Nanobody (VHH) binder against a Crp/Fnr family transcriptional regulator

Target, a Crp/Fnr family transcriptional regulator: MEKATCFPSHEMNNTHVFSEQSLKILDSVMSVTSYKKGANIFWEGDSADKLFFIVQGHVKLFKSAYDGRDLVLHYFMDGDLFGSISSLGSAEHAFTATAVSDCSIGVIAEKDLEPLLISNSSLSFEFMKWNGMMGQFTQIKLRDLIFYGKTGALASTLLRMIHGFSRTEPDGIHFTISLTNTDLAQLIGSTRETVNRMLQAWKKDGAIDYYHGSIVIKDLDYIKAICHCEDKCPLPICRL
Starting nanobody, numbered sequentially along the chain: EVQLVESGGGLVQAGGSLRLSCVASGITIERKAMAWYRQPPGNERDWVATIYTVLKSYADSVKGRFTVSRDNAKNTLYLQMNSLEPEDTATYYCWDNRRDIWGQGTLVTVSS

Structure prediction before any mutation:
């Protein structure tokens, strides 16, 4: 069997840095828990003493501003690891994590993980890579939100969705995830009305269209130009 | 083009066992979350099991009876179903979440 990736090597989950042997080690200390859509996995301010592996489902990591706007920092999917423990970072969660769909999540307590990190240098090194990659995600998100305005932030968000949640059809690039204008607004720290206005302008310019209510990208270069994308991001961090 | 093809369904008496297979082409299932769903007659599709690498998760209704597995060399997902009950009667599908691709399904009928 050839090395079969029938698509570019879009390894979109943040656990690609872990070997299969390391994932087996993590599985040995993992307890699988179900979360219903809308349930919080942890709140901002909670003790950061667990890591969470998404076996199935989607999770958003967000913070509400006192003016009522939400910012979604990360959107996690099956195969992603999230959370924090004092051995890898902060003692308290800075954001709230919420199930966006019904989820099956493997929970790893710090007390069970820390001995494995101490005794297994390969695992520890992979966690260093994971933590560094998560830092790079945050830096790129910050750049996108700051440099090119809300229009640029929306464009970069759509591009990152392409890498994780799309298929190309004769009529354009379709998304396999359904995000509302409210969802998109939260990803860029804006309002639903602002996102709607920007999308309507892009539709008028022929850059996007709609198919059964979902966005279809018609002119990818148009979108790239808005956020000044030169395809320079490493694939693992060019995601939601 | 990505295709998922299920097989192994059939008629079995309660208490029996079946093993379902899902052969993938056009994608590699290694390091992807792959799932089994089932659709009982006249009902919506229900999640059954998910596998990502070595990590497995099951619906409460099938825990202890069903086992999901895969063979990366054959690019094939499996569902081993033991201690089958009439309530397990359904069309079983495999699914690729990222591309939202379903197989054609394989019918399992469990008689009392």
């Amino acid at each position: 069997m050839e090395k079969a990736t029938c698509f570019p090597s879009h390894e979109m989950n943040n656990t690609h840095v872990f070997s299969e042997q390391s994932l087996k080690i993590l599985d040995s200390v993992m307890s699988v828990t179900s979360y219903k859509k809308g349930a919080n996995i942890f709140w901002e301010g909670d003790s950061a003493d667990k890591l969470f592996f998404i076996v199935q489902g989607h999770v958003k990591l967000f913070k509400s501003a006192y003016d009522g706007r939400d910012l979604v920092l990360h959107y996690f999917m099956d195969g992603d690891l999230f959370g924090s423990i004092s051995s890898l970072g902060s003692a308290e969660h800075a954001f709230t994590a919420t199930a966006v769909s019904d989820c099956s999540i493997g929970v790893i307590a710090e007390k069970d993980l820390e001995p494995l990190l101490i005794s297994n240098s390969s695992l520890s090194f992979e966690f260093m890579k994971w933590n560094g990659m998560m830092g790079q995600f945050t830096q790129i998100k910050l750049r996108d939100l700051i440099f090119y305005g809300k229009t640029g932030a929306l464009a970069s968000t759509l591009l990152r969705m392409i890498h994780g949640f799309s298929r190309t059809e004769p009529d354009g690039i379709h998304f396999t995830i359904s995000l509302t204008n409210t969802d998109l607004a939260q990803l860029i720290g804006s309002t639903r009305e602002t996102v709607n206005r920007m999308l309507q302008a892009w539709k008028k310019d022929g850059a996007i269209d709609y198919y059964h209510g979902s966005i279809v990208i018609k002119d990818l270069d148009y979108i790239k130009a808005i956020c000044h994308c030169e395809d320079k991001c490493p694939l693992p961090i060019c995601r939601l | 083009e990505v295709q998922l093809v299920e097989s192994g369904g059939g008629l079995v008496q309660a208490g029996g066992s079946l093993r379902l297979s899902c052969v993938a082409s056009g994608i590699t299932i290694e390091r992807k979350a792959m799932a089994w769903y089932r659709q009982p007659p006249g009902n919506e599709r229900d999640w059954v099991a998910t596998i990502y690498t070595v990590l497995k998760s099951y619906a409460d209704s099938v825990k202890g009876r069903f086992t999901v597995s895969r063979d990366n060399a054959k690019n094939t997902l499996y569902l081993q179903m033991n201690s089958l009950e009439p309530e397990d009667t359904a069309t079983y599908y495999c699914w690729d979440n990222r591309r939202d691709i379903w197989g054609q399904g394989t019918l399992v009928t469990v008689s009392s």

Every structure and every verdict on binding below comes from computation, not from experiment.

The starting nanobody is the first working design, and the first mutant tried on it is R98K/R99V. The R98K/R99V variant of the binder is predicted to lose affinity by a wide margin, so the working design stays as it was. Both positions are in CDR3. In the working design, binder Arg98 lies against target Met77 and its backbone hydrogen-bonds to target Thr176, while binder Arg99 makes only marginal contact with Phe7, Arg167 and Thr176. The mutant has no reliably modelled pose, so its contacts cannot be compared. Lys98 keeps a positive charge and Val99 does not, which may matter, but the two mutations are not separated here.

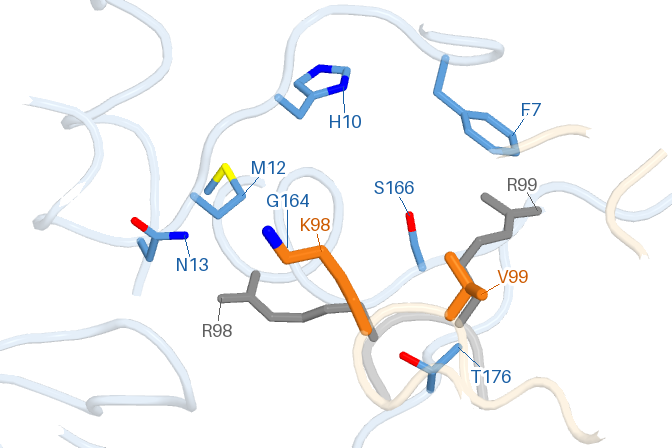
R98K/R99V laid onto the earlier design's pose, with the old side chains gray, the new ones orange and target residues, including Met12, Asn13 and Thr176, blue. Throughout, dashed lines are the polar contacts of just the one model drawn; the text follows the consensus of the predictions, so the two can differ.

Next comes R99F on its own. R99F likely disfavors complex formation, and the predicted drop is large; the working design is kept. The mutation replaces a long, positively charged side chain with a neutral aromatic one at the same lightly engaged CDR3 position. Again the model settles on no dependable pose. Losing the positive charge is a possible reason, but Arg99's slight contacts with the target do not by themselves explain so large an effect.

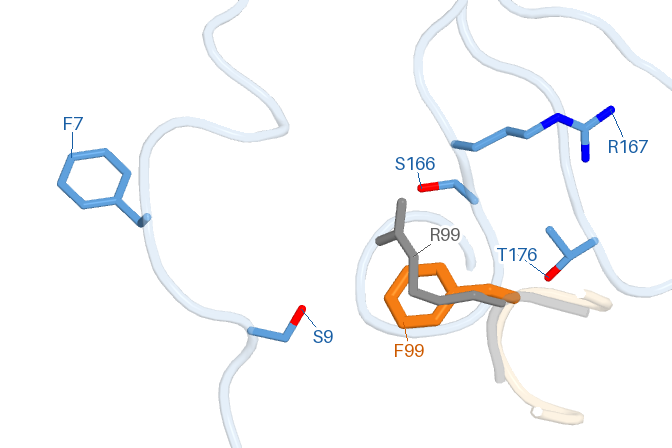
R99F, drawn with target residues Phe7, Ser166, Arg167 and Thr176.

The neighboring position is then changed alone, as R98V. Under R98V, binding to the target is predicted to be far worse, and the working design does not change. Arg98 offers a long side chain that reaches target Met77, a strand residue. Valine is shorter and uncharged, so it probably cannot replace that reach. The backbone hydrogen bond to Thr176 does not depend directly on the side chain, but with no trustworthy pose for the mutant, its fate is unknown.

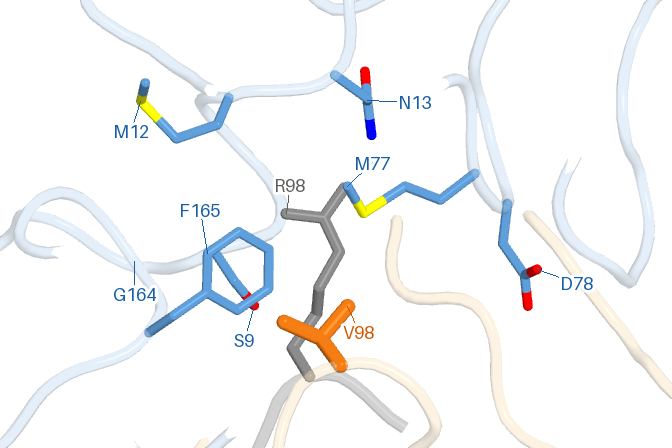
R98V, drawn with target residues Met77, Asp78, Gly164 and Phe165.

The following mutant, R98S/R99K, changes both arginines again. Against the target, the R98S/R99K form is predicted to perform far worse than the working design, which carries on unaltered. Ser98 is small and neutral, while Lys99 preserves the positive charge of the arginine it replaces. The loss of size and charge at position 98 is a plausible cause, in keeping with R98V, but the pair does not show what Lys99 does alone. No usable pose is available to settle it.

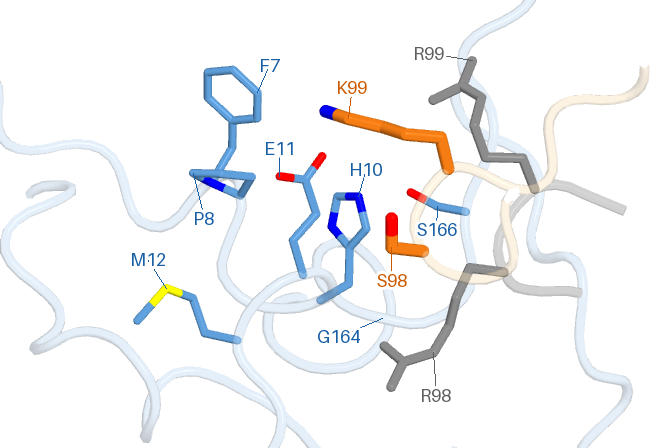
R98S/R99K, drawn with target residues His10, Glu11, Met12 and Gly164.

Attention moves to CDR2 with S57Y. Computed against the working design, S57Y comes out positive for binding, a plain predicted gain, and it is carried forward. Ser57 rests on target Val55 and hydrogen-bonds to Ser104. Tyr57 gives up the Ser104 bond, hydrogen-bonds to helix residue Asp27 instead, and lies against Asp27, Phe53 and Val55. Elsewhere, binder Lys32 gains a salt bridge with Glu11, while Arg31 and Thr50 lose hydrogen bonds to Thr15 and Gln56. The larger aromatic side chain likely helps by covering the nonpolar Phe53 and Val55 while still offering a polar group to Asp27.

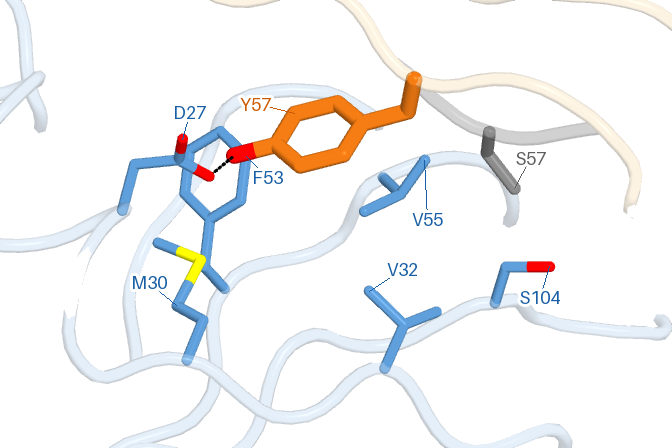
S57Y, drawn with target residues Asp27, Phe53, Val55 and Ser104.

With Tyr57 in place, R31K is tried in CDR1. The R31K variant of the binder is predicted to keep its affinity, and the working design remains the same. Arg31 has only a slight contact with target Asn13 at this stage, and Lys31 has the same one. Both side chains are long and positively charged, so a near-neutral result is unsurprising.

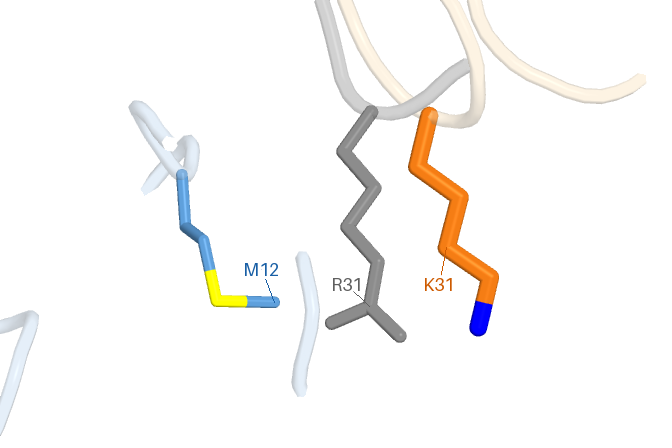
R31K, drawn with target residue Met12.

Y52M alters the center of CDR2. Y52M likely disfavors complex formation, with a large predicted loss, and the working design is retained. Tyr52 hydrogen-bonds to target Thr15 and lies against Asn13, Thr15, Phe53 and Gly79, so it serves polar loop residues and a nonpolar strand residue together. Methionine is nonpolar and lacks the tyrosine hydroxyl, which probably costs it the polar part of that role. The mutant's pose is too uncertain to show which contacts survive.

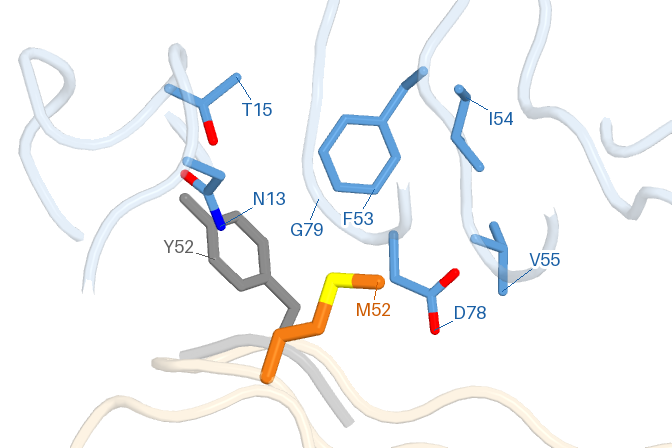
Y52M, drawn with target residues Asn13, Thr15, Phe53 and Gly79.

D100Y returns to CDR3. Under D100Y, binding to the target is predicted to be better, by a plain margin, and the mutation joins the working design. Asp100 has just a marginal contact with target Thr176. Tyr100 lies against His58, Phe165 and Ile177, a surface that the small, charged aspartate leaves unused. There are costs elsewhere: binder Leu55 loses its contact with Phe53, and Arg98 loses its contact with Met77. The new aromatic and nonpolar contacts probably outweigh them.

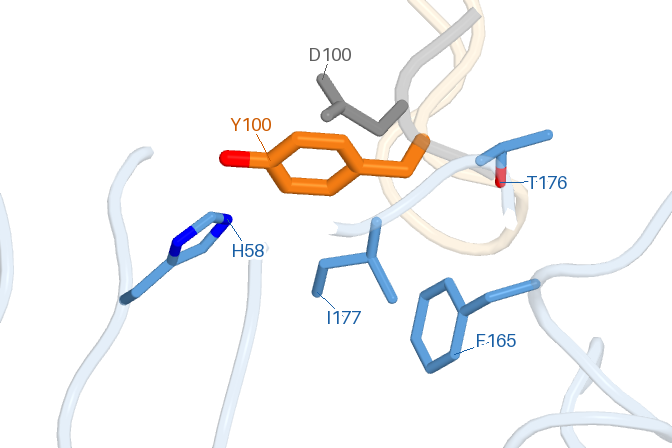
D100Y in its new pose with the old binder laid onto it, drawn with target residues His58, Phe165, Thr176 and Ile177.

N97L/R99N changes two more CDR3 positions. Against the target, the N97L/R99N form is predicted to perform far worse than the working design, which is left as it was. Asn97 hydrogen-bonds to target Asp78 and rests against it; Leu97 keeps only the contact without the bond. Arg99 now forms a salt bridge with Glu11 and a backbone hydrogen bond to Thr176, and Asn99 keeps no more than a slight touch on Thr176. Arg98 also loses a salt bridge with Asp80. The lost polar and charged interactions fit the result, but the two mutations cannot be given separate shares.

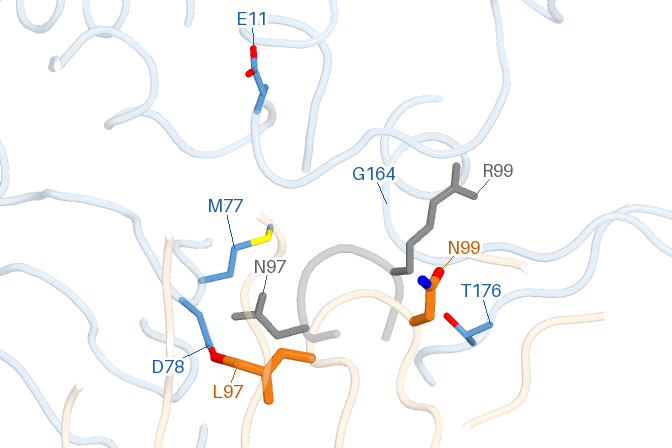
N97L/R99N, drawn with target residues Glu11, Asp78, Gly164 and Thr176.

N97R changes only the first of those positions. Computed against the working design, N97R comes out negative for binding, and strongly so; nothing is carried forward. Yet Arg97 appears well placed: it forms a salt bridge with Asp78, hydrogen-bonds to that residue's backbone and also reaches Met77. Tyr100 gains a hydrogen bond to His58, while Tyr52 loses its contact with Gly79. These contacts do not explain the large predicted loss.

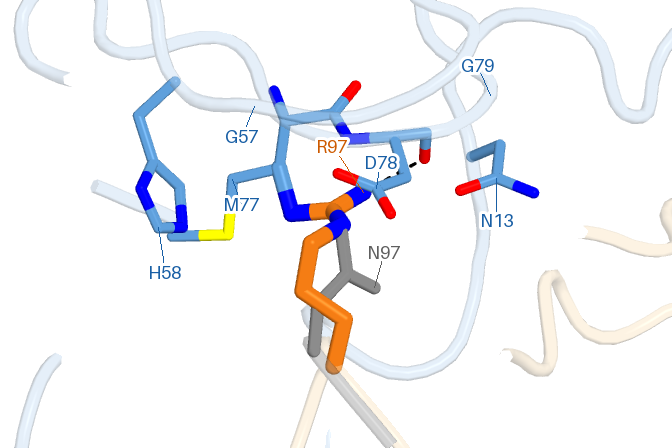
N97R, drawn with target residues His58, Met77, Asp78 and Gly79.

L55I is a subtle change in CDR2. The L55I variant of the binder is predicted to lose affinity by a large margin, and the working design stands. Leu55 lies against Leu23 and Asp27 on a target helix. Isoleucine is equally nonpolar and close in size but branches differently, so side-chain shape may matter here. That remains tentative, because the mutant has no reliable pose to compare.

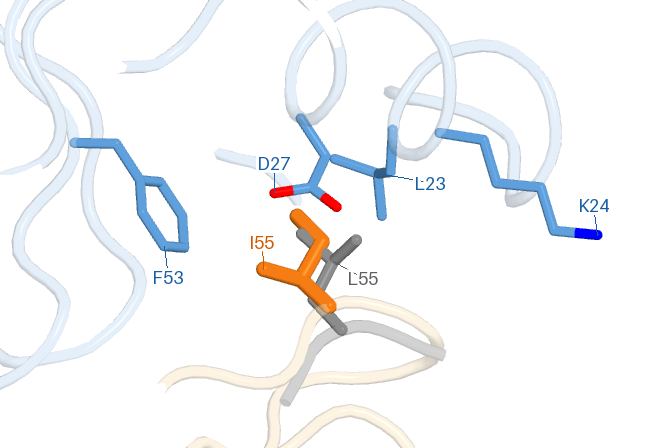
L55I, drawn with target residues Leu23, Lys24, Asp27 and Phe53.

N97H is another change at position 97. N97H likely disfavors complex formation, by a plain rather than a large margin, and the working design is unchanged. His97 retains both the hydrogen bond to Asp78 and the contact with it. What disappears is the salt bridge between binder Arg99 and target Glu11, a loss of charge pairing that may contribute to the poorer prediction.

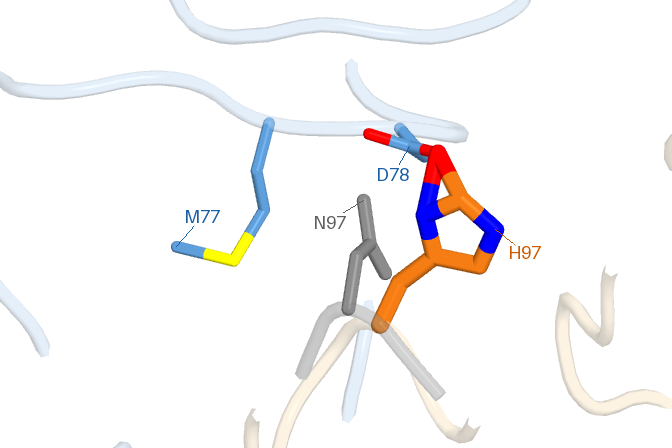
N97H, drawn with target residues Met77 and Asp78.

A33L enlarges a small CDR1 side chain. Under A33L, binding to the target is predicted to be better, a plain gain, and the mutation is carried forward. Both Ala33 and Leu33 rest against target Asp78, so the direct contact is little changed. Around them, Tyr52 gains a hydrogen bond to Asn13 and Tyr57 a contact with Val32, while Thr50 loses a hydrogen bond to the backbone of Val55 and Tyr52 its contact with Gly79. The bulkier leucine may favor this rearrangement, though the contacts do not prove it.

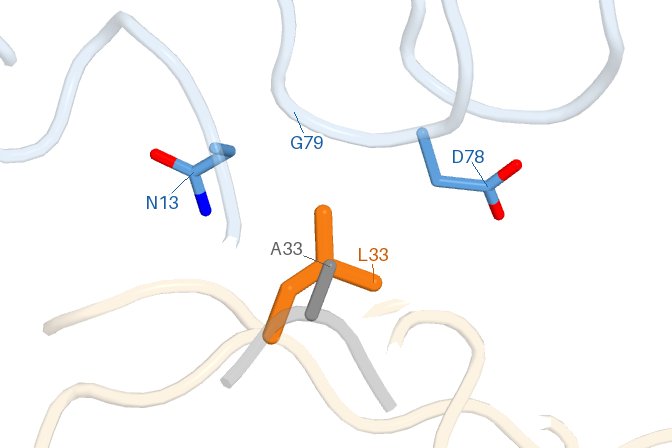
A33L, drawn with target residues Asn13, Asp78 and Gly79.

Y52M is then tested again, now beside Leu33. Against the target, the Y52M form is predicted to perform far worse than the working design, which keeps its tyrosine. This time the poses can be compared. Tyr52 hydrogen-bonds to Asn13 and Thr15 and also lies against Leu23 and Phe53. Met52 keeps the Leu23 and Phe53 contacts but loses the hydrogen bonds, so the missing polar group is the likely weakness.

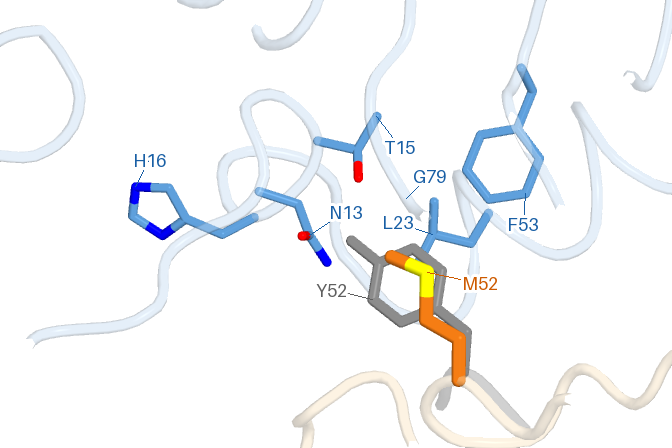
Y52M in the Leu33 background, drawn with target residues Asn13, Thr15, Leu23 and Phe53.

Y57S restores the original residue at position 57. Computed against the working design, Y57S comes out strongly negative for binding, so Tyr57 stays. Ser57 retains contact with Val55 but loses the hydrogen bond to Asp27 and the contacts with Val32 and Phe53. Contacts from Tyr52, Leu55 and Tyr100 also thin out. The small side chain probably cannot cover the surface that tyrosine does.

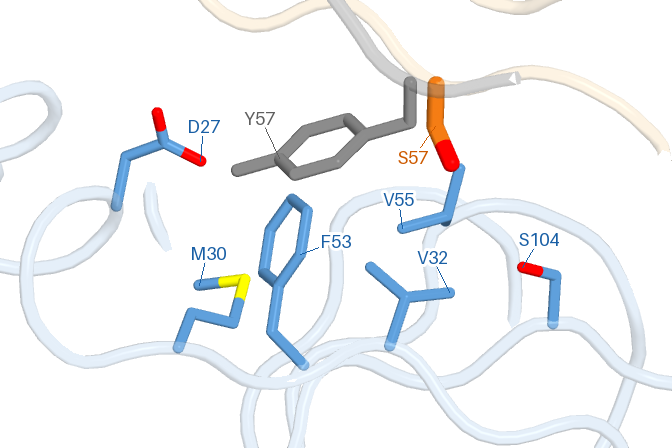
Y57S, drawn with target residues Asp27, Val32, Phe53 and Val55.

N97R/R99K brings Arg97 back, now with Lys99 and in the presence of Leu33. The N97R/R99K variant of the binder is predicted to gain affinity, by a plain margin, and both mutations enter the working design. Asn97 rests against Asp78; Arg97 does too, and it also reaches Met77 and hydrogen-bonds to the Asp78 backbone, despite sitting near the like-charged target Arg239. Arg99 has only slight contacts with Gly164 and Thr176, whereas Lys99 makes a backbone hydrogen bond to Thr176. Ile101 gains a contact with Thr176 as well. N97R did poorly before, so Lys99, Leu33 or both may make the difference; no mutant separates them.

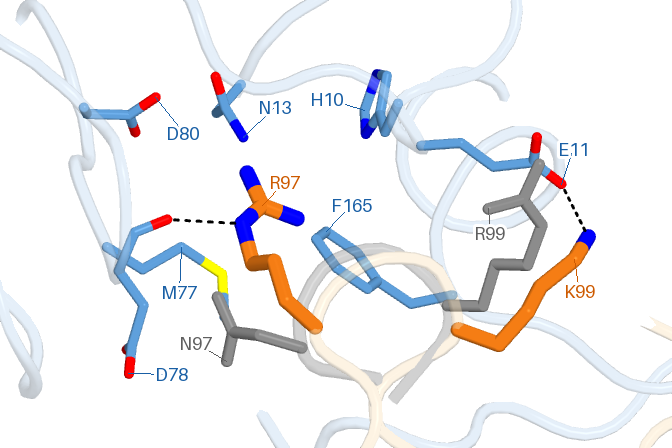
N97R/R99K, drawn with target residues Glu11, Met77, Asp78 and Phe165.

This is the overall best design, carrying A33L/S57Y/N97R/R99K/D100Y and predicted to bind far better than the starting nanobody: EVQLVESGGGLVQAGGSLRLSCVASGITIERKLMAWYRQPPGNERDWVATIYTVLKYYADSVKGRFTVSRDNAKNTLYLQMNSLEPEDTATYYCWDRRKYIWGQGTLVTVSS

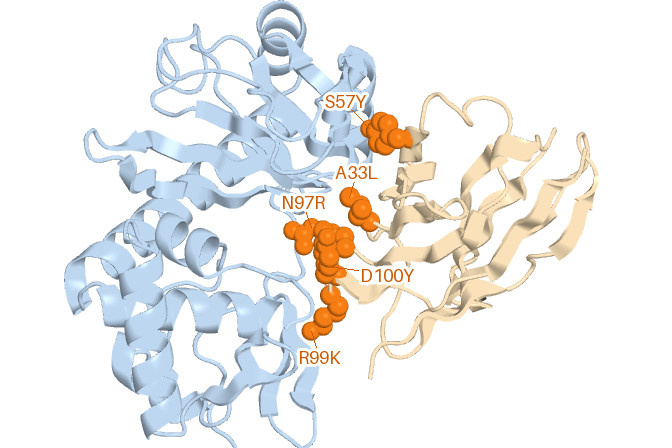
The whole final complex, with the target pale blue, the binder pale orange and the side chains that differ from the start shown as orange spheres.

What this target seems to want is a CDR2 that is both nonpolar and able to hydrogen-bond. The predictions favor tyrosine at 52, serving Asn13 and Thr15 as well as Phe53, and tyrosine at 57, pairing with Asp27 while covering Val32, Phe53 and Val55. Methionine at 52 and serine at 57 are best avoided. Leucine is favored at 55, against the helix carrying Leu23 and Asp27; even isoleucine is predicted to be costly.

In CDR3, a large aromatic residue is favored at 100, where tyrosine meets His58 and Phe165. Arginine is the safest choice at 98: valine alone is strongly disfavored, while lysine and serine were tried only alongside changes at 99. At 99 a positive charge looks prudent, since phenylalanine alone does badly and lysine appears in the best design. Position 97 depends on its surroundings: arginine is favored only together with Lys99 and Leu33, histidine is disfavored, and leucine was tested only with R99N. In CDR1, leucine is favored over alanine at 33, while 31 accepted lysine in place of arginine when its contact was slight.